# Mutating a minibinder against a DsbD N-terminal domain protein

The target was the thiol:disulfide interchange protein DsbD N-terminal domain-containing protein from Acidobacteriaceae.

Target sequence: MKLFALAAFLAASAVPMGRAQDVAFENASKPKTYLVYAAEPQTIAAGKRAVVELHFKVQDGFHVNSHTPKSELLIPTNLKLDAADGVKAAALEYPAGVPYSFSFEPNEKLDVYQGAFIVKLPVMATRGEHVLTGTLRYQACDHAACYPPKTLPVQVMFTAK

Starting minibinder sequence: GKKRKIKLNDLVFFVTMFMYQADYTNEEGYEKIKKRFLKVIRLAEDLEEAKEIIKEKIEEEKERGADDKGALKLLEDILEELEKE

Folding the sequences together gives this model.
Amino acid sequence: MKLFALAAFLAASAVPMGRAQDVAFENASKPKTYLVYAAEPQTIAAGKRAVVELHFKVQDGFHVNSHTPKSELLIPTNLKLDAADGVKAAALEYPAGVPYSFSFEPNEKLDVYQGAFIVKLPVMATRGEHVLTGTLRYQACDHAACYPPKTLPVQVMFTAK
Amino acid sequence: GKKRKIKLNDLVFFVTMFMYQADYTNEEGYEKIKKRFLKVIRLAEDLEEAKEIIKEKIEEEKERGADDKGALKLLEDILEELEKE
């Protein structure tokens, strides 16, 4: 929050006699990032049905619910994309999750994403460059706890030609 | 028969997993969640420590400025019910 100490660390990214400084660096406040999105530009055929891929990665040691969790009481991983001129989108296609169980509810198998997963966007787009924006809502857990839901901004860039 | 008690670490998993339920804006769904929370928390191996966990989560939600509808209210309602016991 107060980042005045971060400015004091500007020139000391590698401090030789600072073993206590190494511990202090490890204790620095940093927002948790559980899921990342790889925004790579893509090329598709204009005026024809095509598929744009959105690549996500759940960070090691975490999992998120799939898009179709077994219980209505669980927060699904859900992508919302804004409409854009020149892009006609069909329903998003999510991958299947993998089973996961907690020790306290061994008879209830969760459906989750771990590691990399791809959401497919079927589209038909006019010739040109397109940018779609949206958000991914998800809830991550590790071996110790679940964390508050987060919304990840997403930008999908592609060229139809 | 022996009744199974829930370890406090497992209780933390349960609370953190379900307190942010998608149905918090649905009154019927909210009451179902509250009923499930009470049932599970009453199985805690140490109910007084379970209440302390809930108090800590209440303070964390207040500090976070929670915009999830119902999570803070749920914890407060659960604590109120447990304090009657």
């Amino acid at each position: 929050m107060k980042l005045f100490a971060l400015a004091a660390f500007l020139a000391a990214s590698a401090v030789p006699m600072g073993r206590a400084q190494d511990v202090a660096f490890e204790n620095a406040s940093k927002p948790k990032t559980y899921l990342v999105y790889a925004a790579e530009p893509q090329t598709i055929a204009a005026g024809k049905r095509a598929v744009v891929e959105l690549h996500f990665k759940v960070q090691d040691g975490f999992h998120v619910n799939s898009h179709t969790p077994k219980s209505e009481l669980l927060i699904p991983t859900n992508l919302k994309l804004d409409a854009a001129d020149g892009v006609k989108a069909a329903a998003l296609e999510y991958p299947a999750g993998v089973p996961y169980s907690f020790s306290f509810e061994p008879n209830e198998k969760l459906d989750v994403y771990q590691g990399a997963f791809i959401v497919k966007l079927p589209v038909m787009a006019t010739r040109g460059e397109h940018v779609l924006t949206g958000t991914l809502r998800y809830q991550a857990c590790d071996h110790a706890a679940c964390y508050p839901p987060k919304t990840l901004p997403v930008q999908v860039m592609f060229t139809a030609k | 028969g022996k009744k199974r008690k829930i370890k406090l670490n497992d209780l933390v998993f349960f609370v953190t997993m379900f307190m942010y339920q998608a149905d918090y804006t649905n009154e019927e769904g909210y009451e179902k969640i509250k009923k499930r929370f009470l049932k599970v928390i009453r199985l805690a191996e140490d109910l007084e420590e379970a209440k302390e966990i809930i108090k800590e989560k209440i303070e964390e939600e207040k500090e976070r400025g929670a915009d999830d509808k119902g999570a803070l209210k749920l914890l407060e309602d659960i604590l109120e019910e447990l304090e009657k016991e």

All structures here were predicted, and every binding outcome was computed from them rather than measured.

## Trial 1: L43R

Leu43, in the binder's second helix, had no lasting contact with the target. Mutating it to arginine was predicted to improve binding greatly. Arg43 formed a salt bridge with Glu105 in a target loop, probably because its long, positive side chain could reach an acid that leucine had no way to pair with. This design became the template.

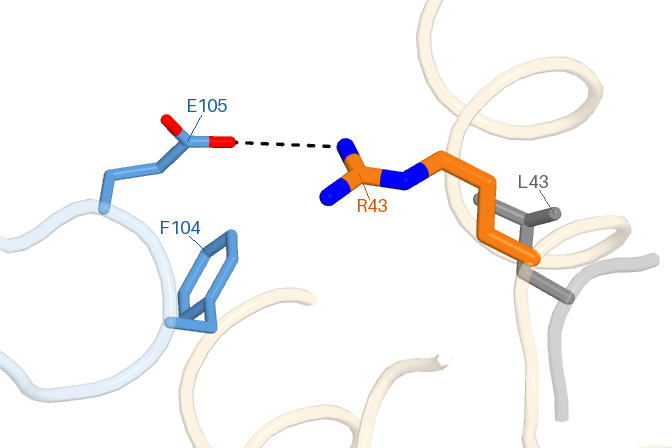
L43R near target Phe104 and Glu105, with the old side chain in gray, the new one in orange and target residues in blue. Only one of the repeated predictions is pictured each time, with dashes for its possible hydrogen bonds; the description keeps to bonds found in a majority of the models.

## Trial 2: D10W, F14E, K32R

In the binder's first helix, Asp10 hydrogen-bonded to target Ser103, and both Asp10 and Phe14 lay against target Phe104. Lys32, in the second helix, paired with target Glu72. The three mutations were predicted to impair binding severely, and the template was kept. No reliable complex emerged. Losing the hydrogen bond or putting a charge beside Phe104 could have been responsible, but neither was tested separately here.

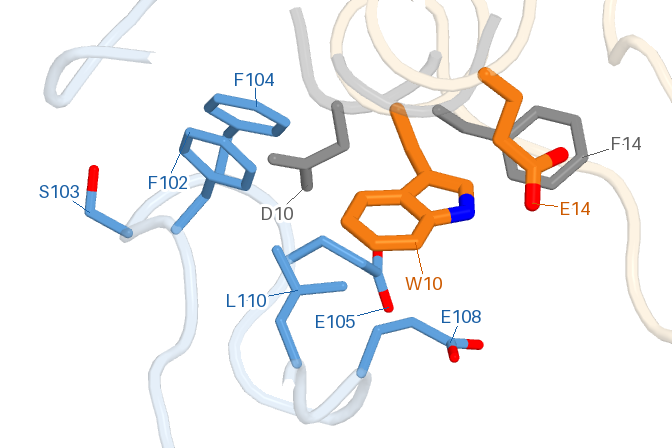
D10W and F14E near target Phe102, Ser103, Phe104 and Glu105.

## Trial 3: Y20H

Tyr20, in the binder's first helix, rested on target Pro148 and Pro149. Histidine here was predicted to impair binding, so it was not adopted. His20 still met both prolines, while binder Arg4 gained a hydrogen bond to the target's Ser103 backbone and binder Tyr24 reached Pro149. These contacts did not explain the decline, though a smaller, more polar ring may have covered the prolines less well.

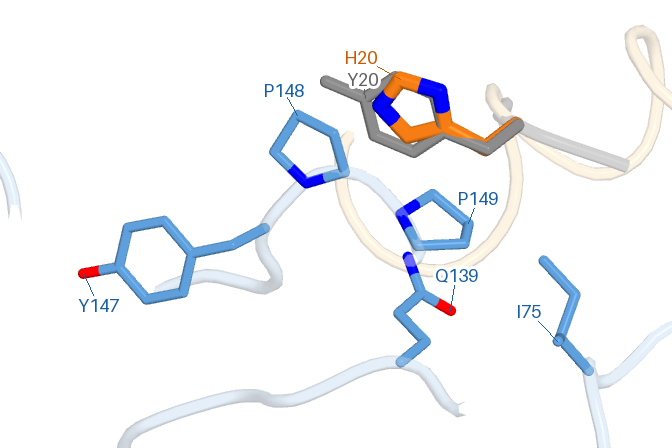
Y20H near target Tyr147, Pro148 and Pro149, with the old binder laid onto the new pose.

## Trial 4: D10W, F14D, F18D

Binder Asp10 and Phe14 touched the target's Ser103–Phe104 stretch, and Phe18, further along the first helix, lay against target Leu73 and Leu74. Predicted binding was badly impaired by this set, leaving the template unchanged. The binder could not be placed with confidence. Aspartates are costly to bury against hydrophobic residues, but the change at position 10 was an equally possible cause.

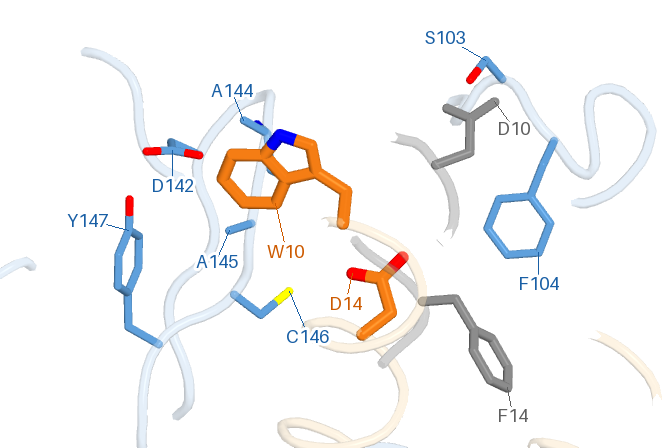
D10W and F14D near target Ser103 and Phe104, with the variant laid onto the earlier pose.

## Trial 5: A44V

Ala44 sat in a binder loop and made no consistent target contact. Valine was predicted to impair binding sharply and was discarded. Val44 made no consistent contact either, yet the binder shifted on the target. Perhaps the branched side chain disturbed the binder's own fold; the contacts offered no explanation.

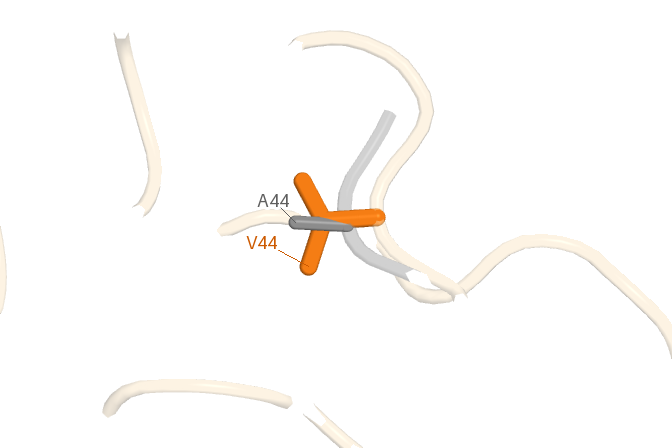
A44V, with no target residue close enough to be drawn.

## Trial 6: D10S, F18Y, R43E

Binder Asp10 bonded to target Ser103, Phe18 covered target Leu73 and Leu74, and Arg43 paired with target Glu105. Together, the mutations were predicted to impair binding heavily, and the template stood.

Ser10 touched Phe104 without the Ser103 bond, Tyr18 kept both leucines, and Glu43 lost the salt bridge. Binder Phe13 also left target Cys141 and Cys146, while binder Gln21 moved its backbone partner from target Glu72 to Leu73. The lost polar interactions were plausible causes, though none was isolated.

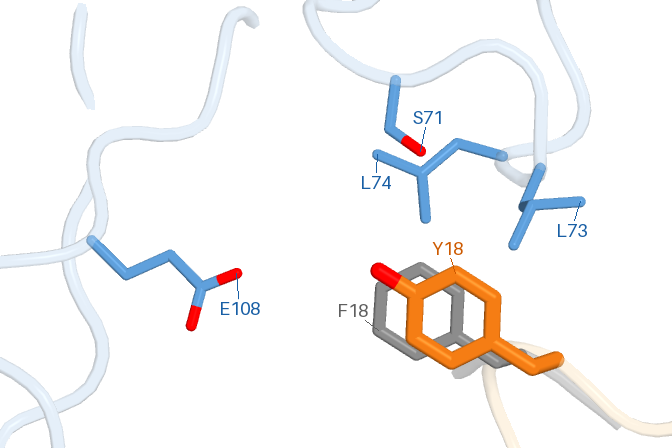
F18Y near target Ser71, Leu73, Leu74 and Glu108.

## Trial 7: D10L

This trial changed only binder Asp10, which hydrogen-bonded to target Ser103 and leaned on Phe104. The prediction was a large impairment of binding, so aspartate stayed. No dependable pose was found. Leucine is close to aspartate in size but its side chain cannot hydrogen-bond, suggesting that the Ser103 bond mattered more than extra hydrophobic surface beside Phe104.

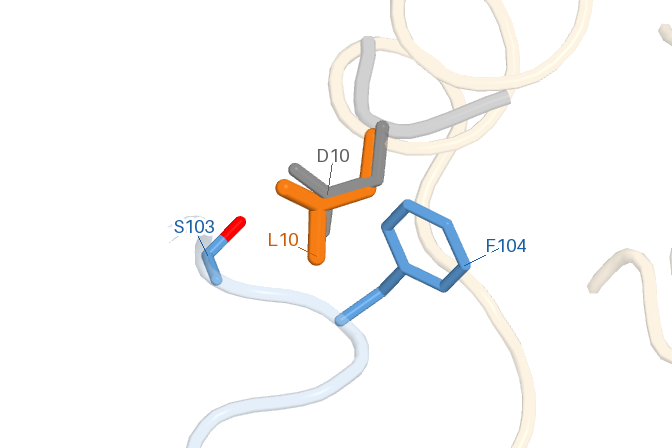
D10L near target Ser103 and Phe104, with the variant laid onto the earlier pose.

## Trial 8: Y20F, Y24L, R64K

Binder Tyr20 lay on target Pro148 and Pro149, loop residue Tyr24 touched target Ile75 and Arg137, and Arg64 in the third helix met Pro148. These mutations were predicted to impair binding drastically and were dropped. The modelled arrangement was too uncertain to yield contacts. Each swap trimmed a side chain near the prolines, so modest losses may have added up.

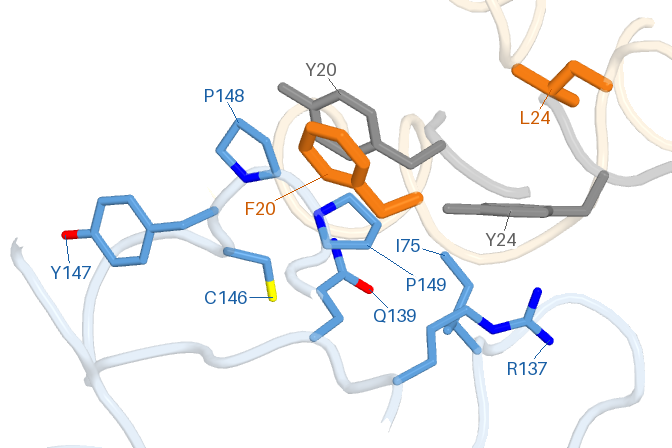
Y20F and Y24L near target Ile75, Arg137, Pro148 and Pro149, with the variant laid onto the earlier pose.

## Trial 9: D10A, R43K, R64E

Binder Asp10, Arg43 and Arg64 engaged target Ser103, Glu105 and Pro148, respectively. The combination was predicted to impair binding and did not replace the template. Ala10 touched Phe104 but made no hydrogen bond, and neither Lys43 nor Glu64 held a target contact. The binder shifted, with its Phe13 taking over from Phe14 against target Phe104. Losing several anchors at once probably let it slide.

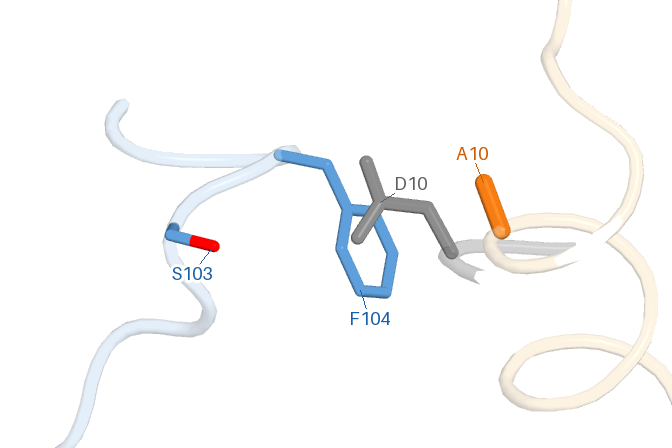
D10A near target Ser103 and Phe104.

## Trial 10: D68L

Asp68, in a binder loop, had no regular partner on the target. Leucine left predicted binding essentially unchanged, and the template was retained. Leu68 only grazed target Pro148, probably too lightly to matter. Binder Arg4, Tyr20 and Tyr24 gained contacts with target Ser103, Tyr147 and Pro149, respectively, while binder Phe13 lost target Cys141, for no net benefit.

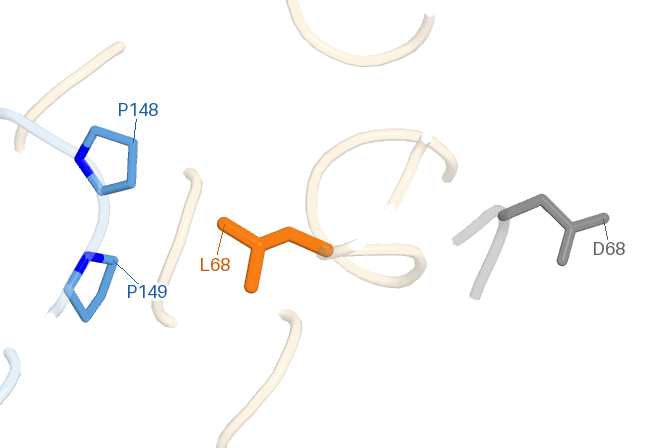
D68L near target Pro148 and Pro149, with the old binder laid onto the new pose.

## Trial 11: Y24D

Binder Tyr24 lay against target Ile75 and the strand residue Arg137. Aspartate was predicted neither to improve nor to impair binding appreciably, so tyrosine remained. Asp24 formed a salt bridge with Arg137, which apparently made up for the lost ring contacts.

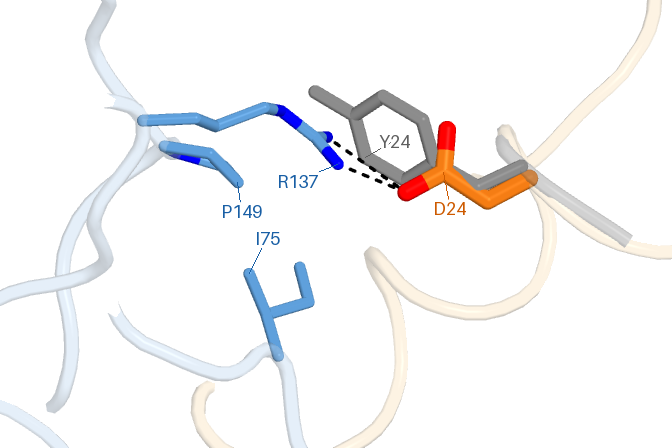
Y24D near target Ile75, Arg137 and Pro149.

## Trial 12: Y20H, Q21K, K39E

Binder Tyr20 covered target Pro148 and Pro149. Its neighbor Gln21 touched target Leu73 and hydrogen-bonded to the Glu72 backbone, while Lys39 in the second helix had no stable target contact. This trio was predicted to improve binding and became the template.

His20 kept both prolines, Lys21 lay along Leu73 and Ile75, and Glu39 stayed uninvolved. Since Y20H alone had been unfavorable, the gain presumably depended on one or both of the other mutations. Lysine's long hydrocarbon stem may have suited those hydrophobic target residues.

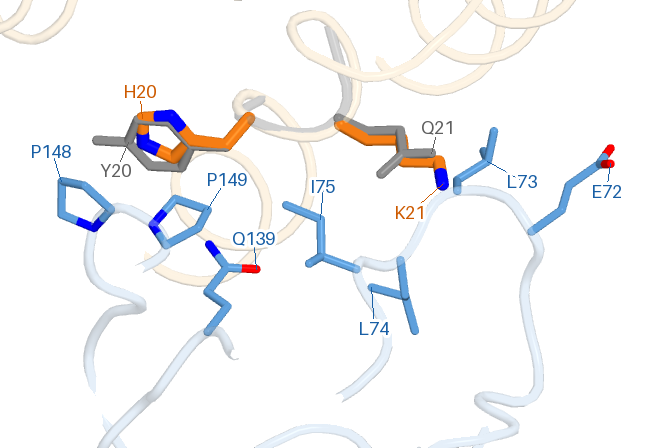
Y20H and Q21K near target Leu73, Ile75, Pro148 and Pro149.

## Trial 13: F18L

Binder Phe18 sat against target Leu73 and Leu74. A leucine in its place was predicted to improve binding, and it was carried forward. Leu18 touched only Leu73, so added contact was not the reason. A smaller side chain that was still hydrophobic may have let the helix settle more comfortably against this loop.

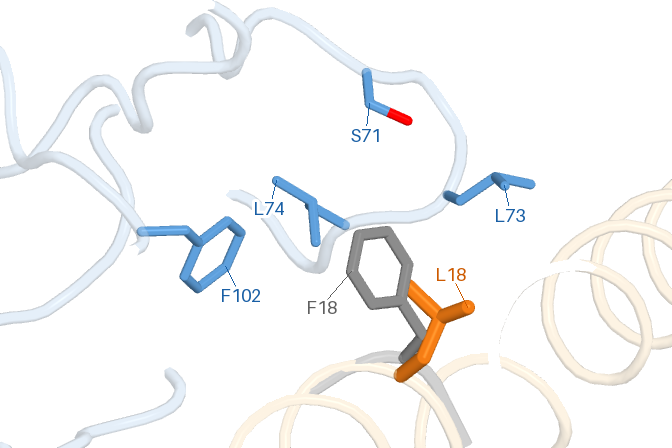
F18L near target Ser71, Leu73, Leu74 and Phe102.

## Trial 14: F13N

Phe13, in the binder's first helix, nestled among target His63, Phe102, Leu110, Cys141 and the stretch from His143 to Cys146. With asparagine, predicted binding was strongly impaired, and the template was kept.

Asn13 retained Phe102, Ala144 and Ala145 and hydrogen-bonded to the His143 backbone, but lost the rest. Binder Tyr24 also left target Pro149. A new hydrogen bond seemingly could not replace a ring filling a largely hydrophobic pocket.

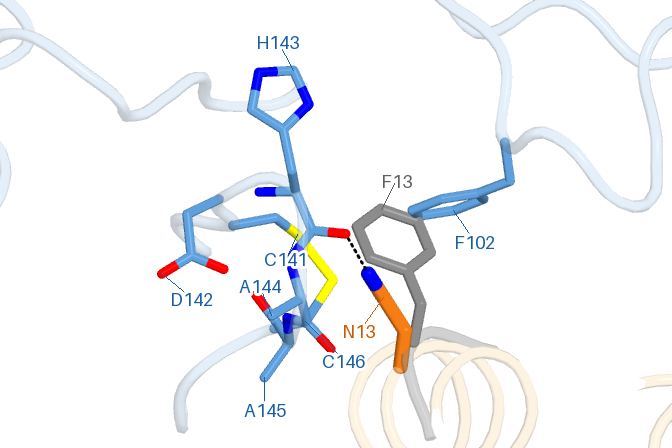
F13N near target Phe102 and the stretch from Cys141 to Cys146.

## Trial 15: K3Y, T16L, L18K

Binder Lys3, in the N-terminal loop, brushed target Glu105, and Leu18 touched target Leu73. Thr16, in the first helix, sat against target Cys146 and hydrogen-bonded to its backbone, while Thr16's own backbone bonded to target Gln139. A steep impairment of binding was predicted, and the mutations were rejected. No trustworthy complex resulted. Removing threonine's hydroxyl or placing a charge beside Leu73 could each have contributed.

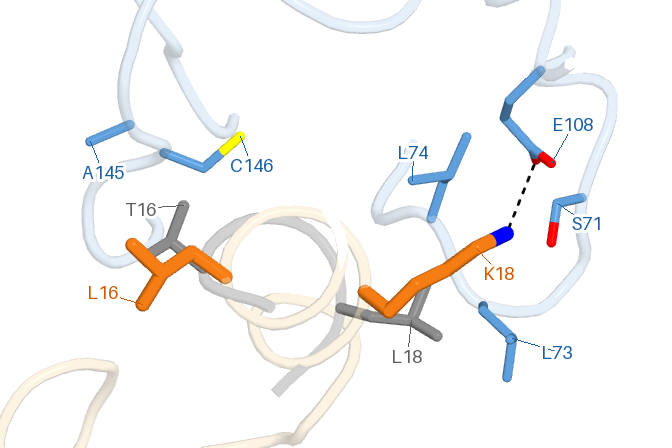
L18K and T16L near target Leu73, Leu74, Ala145 and Cys146.

## Trial 16: R4P, L18G, K21L

Binder Arg4 skimmed target Ser103, Leu18 met target Leu73, and Lys21 lay across Leu73 and Ile75. These changes were predicted to impair binding markedly, so the template carried on. The binder's position was left uncertain. Glycine removes side-chain contact and tends to destabilize helices, making L18G a plausible but unproven cause.

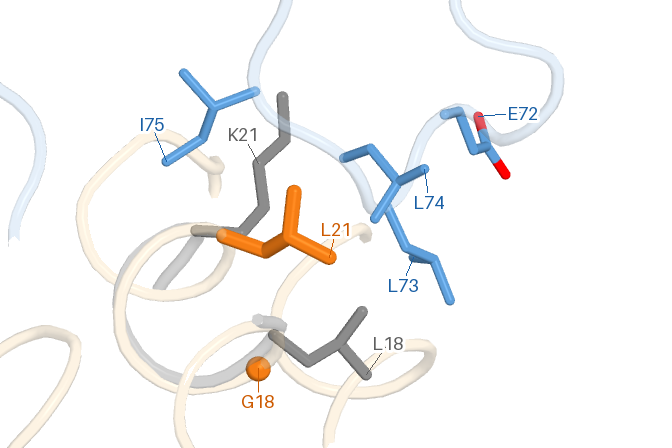
K21L and L18G near target Glu72, Leu73, Leu74 and Ile75, with the variant laid onto the earlier pose.

## Trial 17: L18V, H20W, R43N

Binder Leu18 touched target Leu73, His20 rested on target Pro148 and Pro149, and Arg43 paired with target Glu105. The set was predicted to improve binding, making it the new template.

Trp20 spread over target Tyr147 as well as both prolines, and Val18 lightly touched Leu73 and Leu74. Asn43 lost the salt bridge, and binder Arg36 lost its pairing with target Glu108. The broad tryptophan ring may have outweighed those losses, although it was never tested alone.

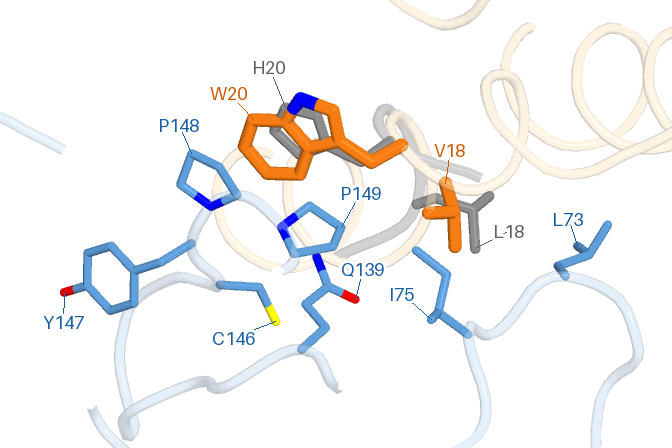
H20W and L18V near target Leu73, Tyr147, Pro148 and Pro149.

## Trial 18: T16K, Y24F, R36H

Binder Thr16 bonded to target Gln139 and Cys146, and Tyr24 touched target Ile75, Arg137 and Pro149. Arg36, in the second helix, lay against target Leu73 and paired with Glu105. The mutations were predicted to impair binding greatly and were not kept. No convincing pose emerged. Lysine may have crowded Thr16's site, and the shorter, mostly neutral histidine would have been a poor partner for Glu105.

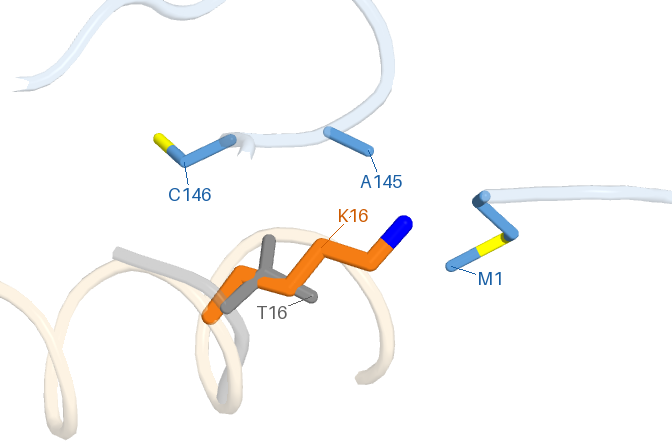
T16K near target Ala145 and Cys146, with the variant laid onto the earlier pose.

## The final design

The best design came from trial 17 and differed from the start by F18V, Y20W, Q21K, K39E and L43N. Its interface was modelled confidently, and its predicted binding was greatly improved over the starting design.

Final sequence: GKKRKIKLNDLVFFVTMVMWKADYTNEEGYEKIKKRFLEVIRNAEDLEEAKEIIKEKIEEEKERGADDKGALKLLEDILEELEKE

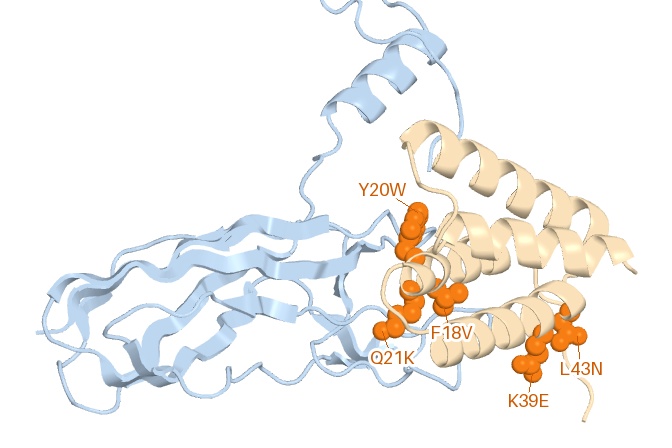
The final complex, with the target in pale blue, the binder in pale orange and side chains that differ from the start as orange spheres.

## What this target wants from a binder

The predictions favored an interface carried by the binder's first helix. The clearest preferences were for Asp10, hydrogen-bonding to target Ser103, and an aromatic Phe13 in the pocket by target Phe102 and Cys141–Cys146. Binder Phe14 covered target Phe104, and Thr16 bonded to target Gln139 and Cys146; both were replaced only in unfavorable combinations. Binder Met17, never mutated, lay against target Leu74, Leu110 and Cys146.

Near target Leu73–Ile75, the predictions favored a modest hydrophobic side chain at binder position 18 and, less certainly, lysine at 21. The target's Tyr147–Pro149 stretch appeared to suit a broad ring at 20, with binder Arg64 alongside. Position 24 accepted tyrosine or aspartate. On the second helix, Lys32 and Arg36 complemented target Glu72 and Glu105. Arginine at 43 was predicted to help early on but was dispensable in the final combination.

The predictions argued against removing the hydrogen bond at binder position 10, putting a small polar residue at 13, or placing valine at 44. Charges at 14 or 18, glycine at 18 and larger residues at 16 also looked risky, although that evidence came only from combined mutations.